Interviewer: The target is a YbbR-like domain-containing protein from Candidatus Firestonebacteria.

Target sequence: MPQKRIESEKIKQILKDAFTKNLRYKIIALIIAIAAWAYVSIDENITVKLDVPFKLDYSNDTGLVAIGDIPKDITVTLWGPVDSVRALGPSQVKATLEIGTPVKGDMKFEITPRNVYVPADNVKVLKVDPSKIKLNFQKYNEKK

Starting nanobody, numbered sequentially: EVQLVESGGGLVQAGGSLRLSCVASGITVSSNIMAWYRQPPGNERDWVATIIGDATIYADSVKGRFTVSRDNAKNTLYLQMNSLEPEDTATYYCWDQDNGIWGQGTLVTVSS

In silico complex, binder last:
Amino acid sequence: MPQKRIESEKIKQILKDAFTKNLRYKIIALIIAIAAWAYVSIDENITVKLDVPFKLDYSNDTGLVAIGDIPKDITVTLWGPVDSVRALGPSQVKATLEIGTPVKGDMKFEITPRNVYVPADNVKVLKVDPSKIKLNFQKYNEKK
Amino acid sequence: EVQLVESGGGLVQAGGSLRLSCVASGITVSSNIMAWYRQPPGNERDWVATIIGDATIYADSVKGRFTVSRDNAKNTLYLQMNSLEPEDTATYYCWDQDNGIWGQGTLVTVSS
Repeated sequence: MPQKRIESEKIKQILKDAFTKNLRYKIIALIIAIAAWAYVSIDENITVKLDVPFKLDYSNDTGLVAIGDIPKDITVTLWGPVDSVRALGPSQVKATLEIGTPVKGDMKFEITPRNVYVPADNVKVLKVDPSKIKLNFQKYNEKK
Repeated sequence: EVQLVESGGGLVQAGGSLRLSCVASGITVSSNIMAWYRQPPGNERDWVATIIGDATIYADSVKGRFTVSRDNAKNTLYLQMNSLEPEDTATYYCWDQDNGIWGQGTLVTVSS
């Protein structure tokens, strides 16, 4: 019966090829699907609104002081990875309007994302609200 | 921790007087630009007065009636309000420009 033994060896080889070929494709597809799923999950970002302190910075050399509509807080819209954004709070995110040397009267200023300090490189400031403020700079006189 | 706490608000009749206090903790306010703001019910926050060093500046509506002062020993800012009118009814807030912080506010009600 050598012919039956030869066919048994052929069947064994066919099963080995089917098993390794089909299983290999199935394993590769599963790995690709897991990698694609993990890639999408890892890249998930959120948008969060945070109320942060607002600070004015200007020179007093001209004898002028800022009067007017001073916002209590600035609402910043942050965008980035969930873990990075959730670690940020009002004590870490600061908004400062640098005016330099003011002039007497009404002046309008724009508050932009550049005025916001965020201590996380992978978090972006999308917008700020309010984005415009009007300040009045008035002269003051020191008393004797 | 930097904190401002206002006090001294209450109910007073028109023509009366009231003195508000703003106690600072965690900072020395003697050299800071400090201000008083007020928010009438249902209205926006309005500027009242500012103190910088020994200099003071007032809104026209309160000039001559209100006086801002400070006591360095008590680390406290004051607003003396005289000749009160019903239009002065508001929540009064203390503001520290140098640190960008506000107090919680104290309500002043002036009855006619």

Designer: All structures and binding outcomes here come from computation, not measurement.

Interviewer: What do A55L and I57T do in the first round?

Designer: In the binder's CDR2, Ala55 rests against target Tyr140 and Glu142, while Ile57 grazes target Val65, Gln138 and Lys139. Computed binding goes down sharply. No reliable pose emerges, so the cause is unclear, and the starting design remains the baseline.

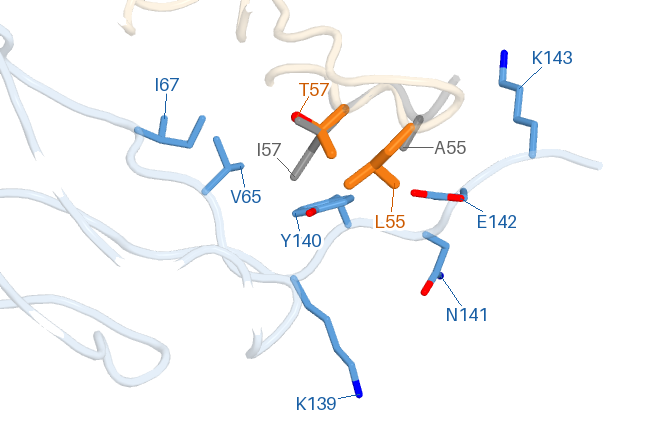
A55L and I57T overlaid on the earlier pose near target Val65, Tyr140 and Glu142, with old side chains gray, new ones orange and target residues blue. In every panel, a dashed line is a polar contact in that particular model; a bond that most other predictions lack is treated as absent in the text.

Interviewer: What about I52V with D98N?

Designer: Ile52 in CDR2 contacts target Tyr140, and Asp98 in CDR3 brushes target Lys55. The pair brings a predicted gain and joins the baseline. Val52 meets both target Val65 and Tyr140, Asn98 still brushes Lys55, and binder Ile101 picks up target Pro53. Valine may fit this hydrophobic patch better, but either replacement could be responsible.

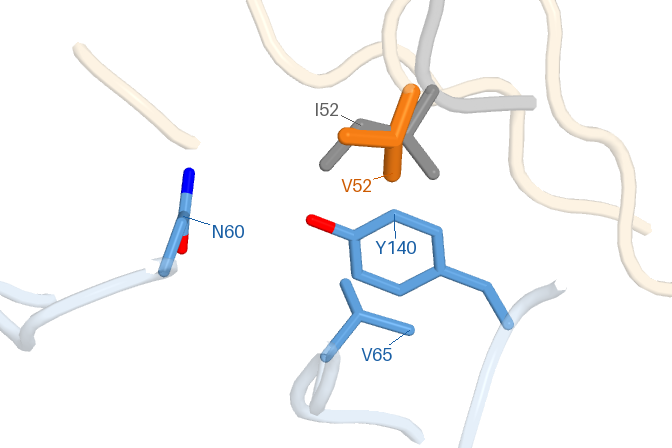
I52V beside target Asn60, Val65 and Tyr140.

Interviewer: And G100D?

Designer: Gly100 in CDR3 lightly touches target Pro53, Phe54 and Lys55. The replacement is predicted to weaken binding greatly. Asp100 forms a salt bridge with target Lys72, but in a different pose. The original arrangement may need glycine's small size or backbone flexibility.

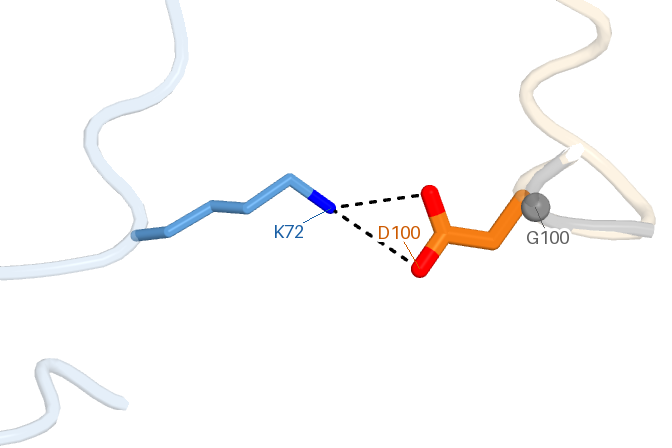
G100D near target Lys72, with the old binder overlaid on the new pose.

Interviewer: How does Q97Y fare?

Designer: Gln97 in CDR3 lies against target Leu56 and Tyr58, hydrogen-bonding to the latter. The predicted loss is large, with no dependable pose. A rigid aromatic ring probably cannot reproduce glutamine's fit and hydrogen bond.

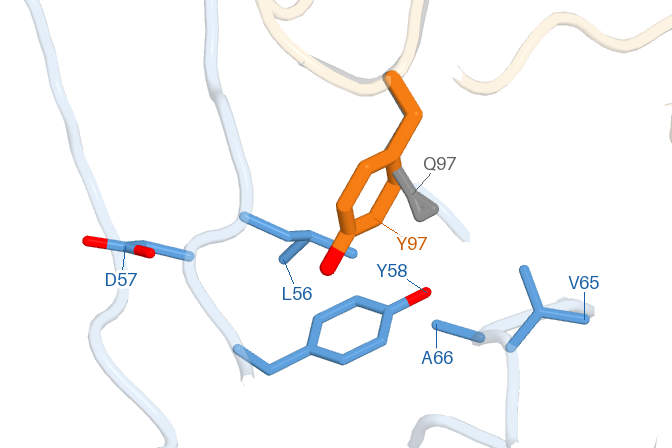
Q97Y overlaid on the earlier pose near target Leu56 and Tyr58.

Interviewer: What happens with I33Y and G100R?

Designer: Ile33 in CDR1 contacts target Val65, and binder Gly100 skims target residues 53 to 55. This variant scores far below the baseline and cannot be placed confidently. Both replacements add bulk, so crowding at either site is plausible.

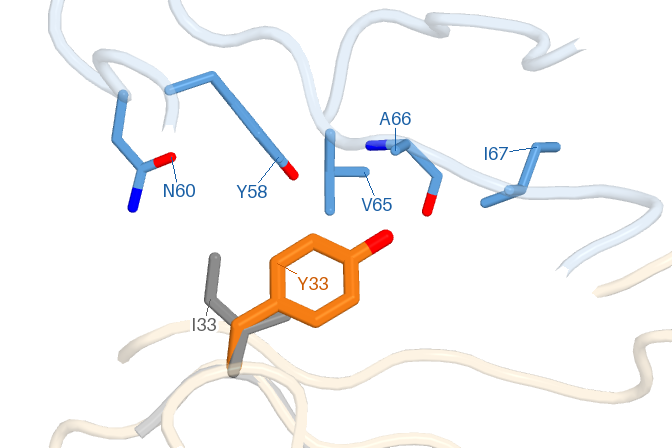
I33Y overlaid on the earlier pose near target Tyr58, Val65 and Ile67.

Interviewer: And V29F?

Designer: Val29 in CDR1 has no consistent contact with the target. Computed binding goes up, and Phe29 enters the baseline. It makes no lasting contact either, though binder Trp102 regains target Ile70 while binder Ile101 loses target Pro53. The contacts leave the gain unexplained, but an effect on loop shape is possible.

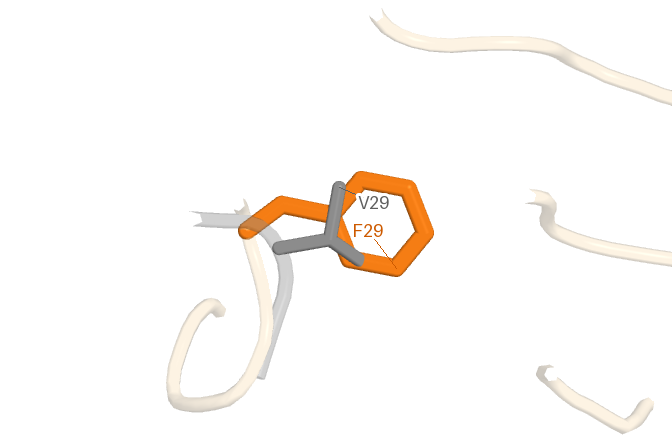
V29F, with no target residue close enough to draw.

Interviewer: What comes of V52L plus G100D?

Designer: Binder Val52 sits against target Val65 and Tyr140, and Gly100 grazes target residues 53 to 55. The pair is computed to be strongly unfavorable, with no reliable pose. G100D already does badly alone, so this says little about leucine.

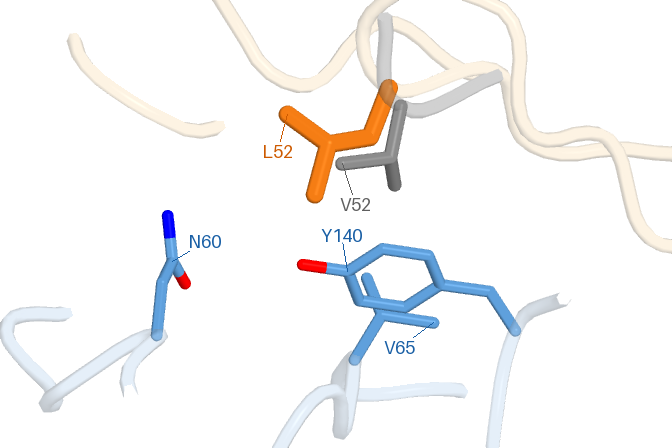
V52L overlaid on the earlier pose near target Val65 and Tyr140.

Interviewer: How about G53D?

Designer: Gly53 in CDR2 makes no persistent target contact. Computed binding is essentially unchanged, and the baseline stays. Binder Trp95 picks up target Leu56, but Asp53 finds no steady partner, which may be why its charge is tolerated.

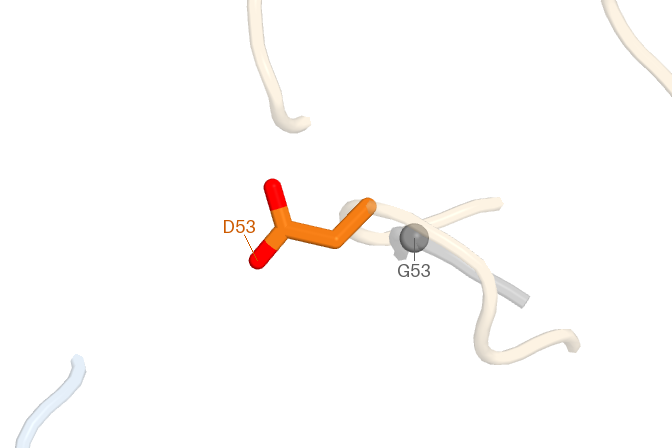
G53D, with no target residue within drawing range.

Interviewer: What do V52F and G100V do together?

Designer: Binder Val52 contacts target Val65 and Tyr140, while Gly100 brushes target residues 53 to 55. There is a large predicted loss, and no trustworthy pose. Either larger side chain might obstruct the fit, and this round cannot separate them.

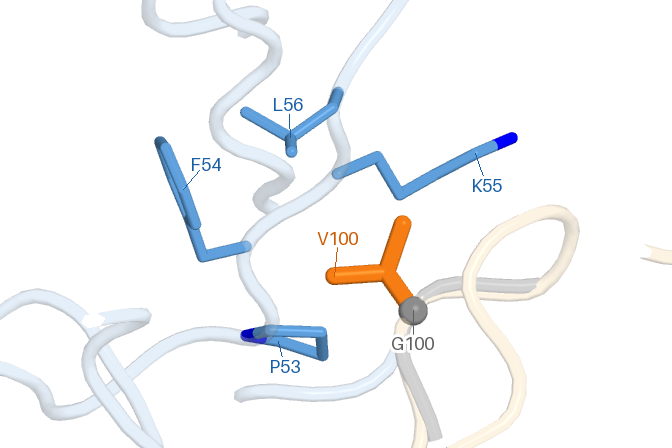
G100V overlaid on the earlier pose near target Pro53, Phe54 and Lys55.

Interviewer: And M34L?

Designer: Met34 in CDR1 lacks a stable target contact. The variant scores about level with the baseline and is not kept. Leu34 lacks one too, so this conservative hydrophobic swap probably leaves the interface alone.

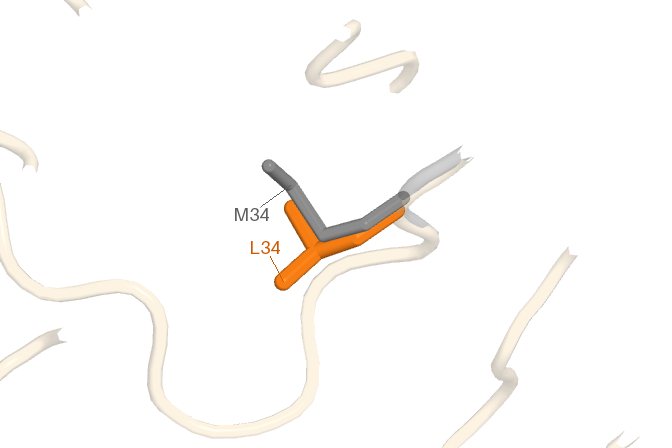
M34L, with no target residue near enough to show.

Interviewer: What does G100K do?

Designer: Binder Gly100 only just reaches target Pro53, Phe54 and Lys55. Computed binding goes down. The pose shifts, with Lys100 lying against target Ile70 and Lys72. Binder Trp47 gains target Gln138, and Gln97 trades packing against target Tyr58 for Ile70. Binder Arg45 and Trp95 lose target Lys72 and Ile70, respectively. Since both charges disturb the pose, the likelier problem is losing glycine.

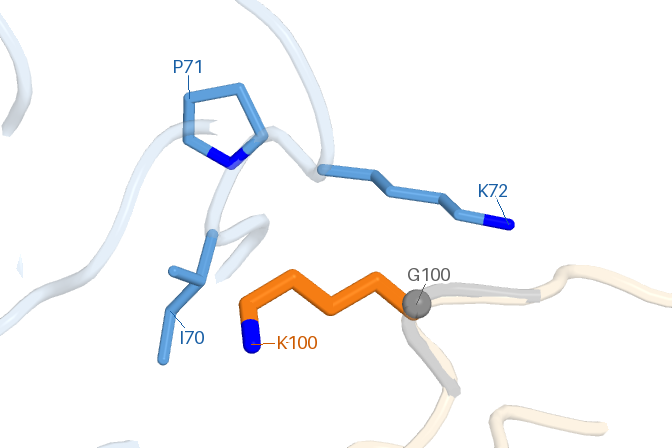
G100K near target Ile70, Pro71 and Lys72, with the old binder overlaid on the new pose.

Interviewer: How about Q97Y with N99R?

Designer: Binder Gln97 contacts target Leu56 and hydrogen-bonds to Tyr58, and Asn99 in CDR3 grazes target Lys55. Together the replacements are predicted to weaken binding severely, leaving no confident placement. Q97Y could account for that alone, so arginine's effect is unknown.

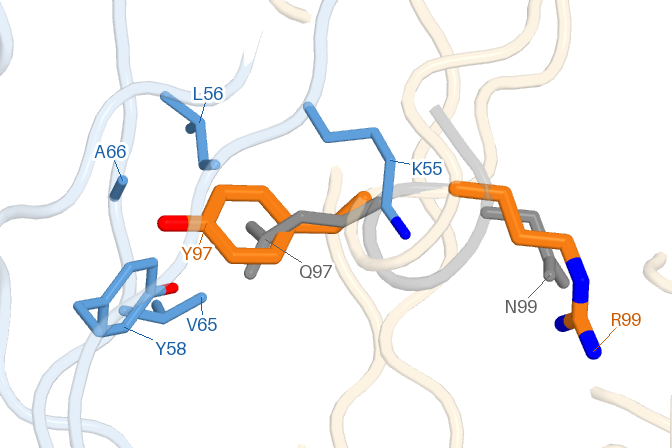
Q97Y and N99R overlaid on the earlier pose near target Lys55, Leu56 and Tyr58.

Interviewer: And I57F with N98D?

Designer: Binder Ile57 now rests on target Gln138 and Tyr140, and Asn98 brushes target Lys55. The pair scores below the baseline. Phe57 keeps both contacts and adds target Val65 and Ile67, while Asp98 still brushes Lys55. Binder Trp47 gains target Gly68 and a backbone hydrogen bond to target Asp69. However, binder Asp46 comes close to Asp69, and binder Trp102 loses target Ile70. Charge repulsion and lost packing may outweigh the additions, though neither replacement is isolated.

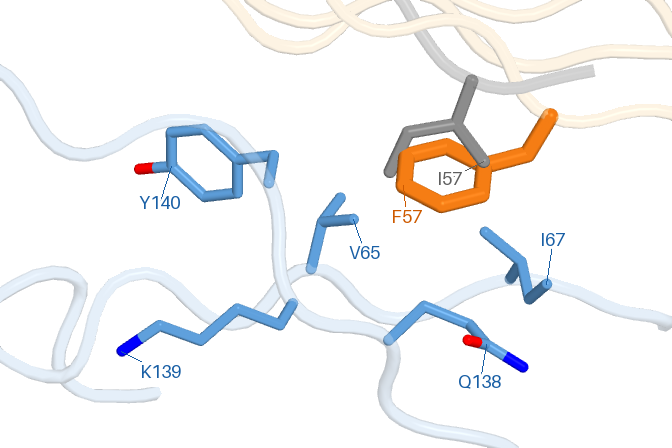
I57F among target Val65, Ile67, Gln138 and Tyr140.

Interviewer: What happens with W95M?

Designer: Trp95 in CDR3 leans on target Ile70. The replacement is computed to be favorable and joins the baseline. Met95 hardly touches Ile70, and binder Trp102 loses it, but binder Gln97 now contacts Ile70 and hydrogen-bonds to the backbone of target Ala66. The slimmer, flexible methionine may give Gln97 room to settle in.

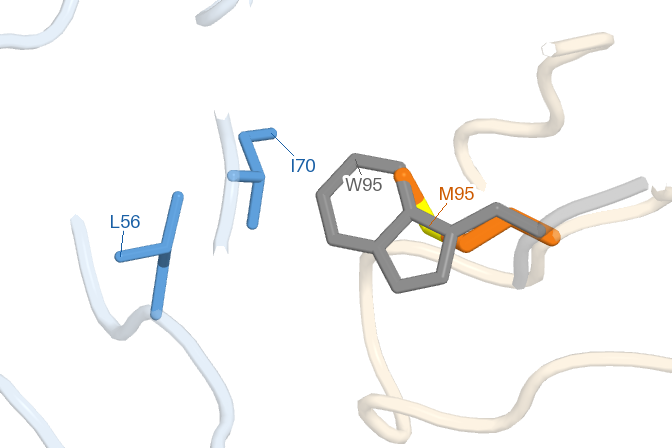
W95M beside target Leu56 and Ile70.

Interviewer: How do T50N and I57L fare?

Designer: In CDR2, Thr50 contacts target Val65 and Ile57 contacts target Tyr140. Computed binding goes down steeply. Asn50 merely grazes target Val65 and Ile67, while Leu57 lies against Ile67 and Gln138. Binder Val52 loses Val65, and Gln97 loses its packing against target Tyr58 and Ile70. Either replacement may be loosening the fit around the hydrophobic patch.

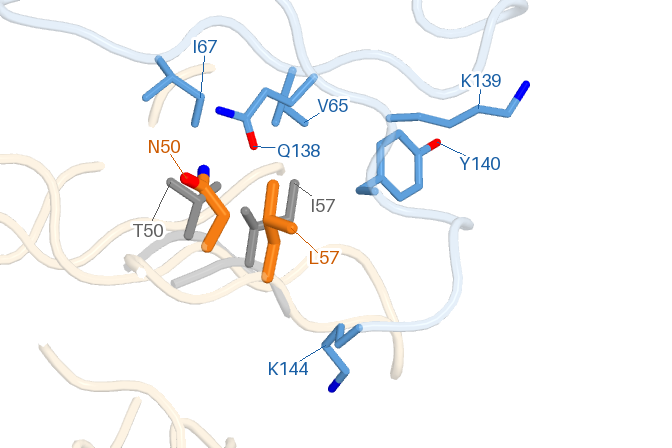
I57L and T50N near target Val65, Ile67, Gln138 and Tyr140.

Interviewer: And V52S?

Designer: Binder Val52 touches target Val65 and Tyr140. The result is a large predicted loss. Ser52 keeps Tyr140 but loses Val65, suggesting that serine is too small and polar to cover the patch.

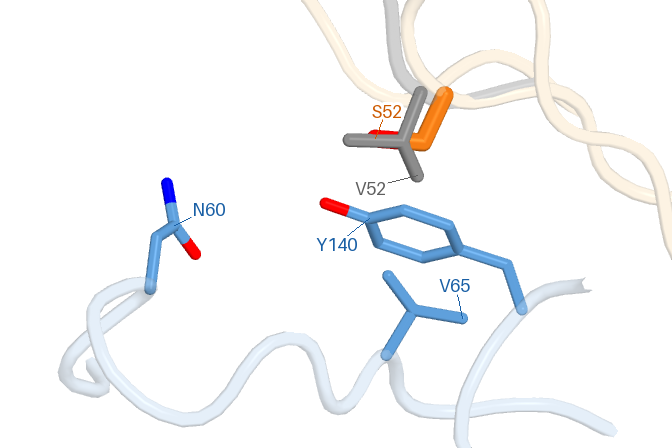
V52S beside target Asn60, Val65 and Tyr140.

Interviewer: Which design comes out best overall?

Designer: The one carrying V29F, I52V, W95M and D98N. Its predicted binding is far above the start's, with a confidently modelled interface.

Final sequence: EVQLVESGGGLVQAGGSLRLSCVASGITFSSNIMAWYRQPPGNERDWVATIVGDATIYADSVKGRFTVSRDNAKNTLYLQMNSLEPEDTATYYCMDQNNGIWGQGTLVTVSS

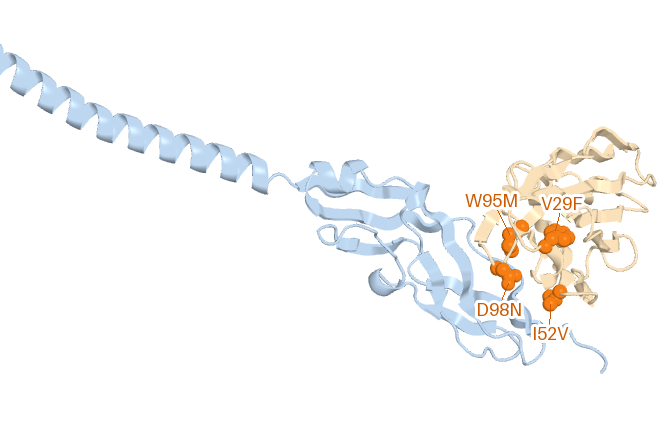
The final complex, with the target pale blue, the binder pale orange and the side chains from V29F, I52V, W95M and D98N as orange spheres.

Interviewer: So what does this target want from a binder?

Designer: The predictions favor compact, largely nonpolar side chains over target Val65 and Tyr140. Binder Ile33 and Thr50 cover Val65, Ala55 and Ile57 cover Tyr140, and Val52 spans both. In CDR3 they favor glutamine at 97, hydrogen-bonding to target Tyr58 and the Ala66 backbone, with methionine rather than tryptophan at 95 and glycine at 100.

In the binder's framework, Tyr37 hydrogen-bonds to the backbone of target Gly68, Trp47 covers target Ile67 and Gly68, and Trp102 meets target Lys72. Phe29 in CDR1 seems to help indirectly.

The predictions argue against serine at binder position 52, tyrosine at 97, and aspartate or lysine at 100. Bulkier residues at 33, 52, 55 and 57 deserve caution, though that evidence comes only from paired replacements.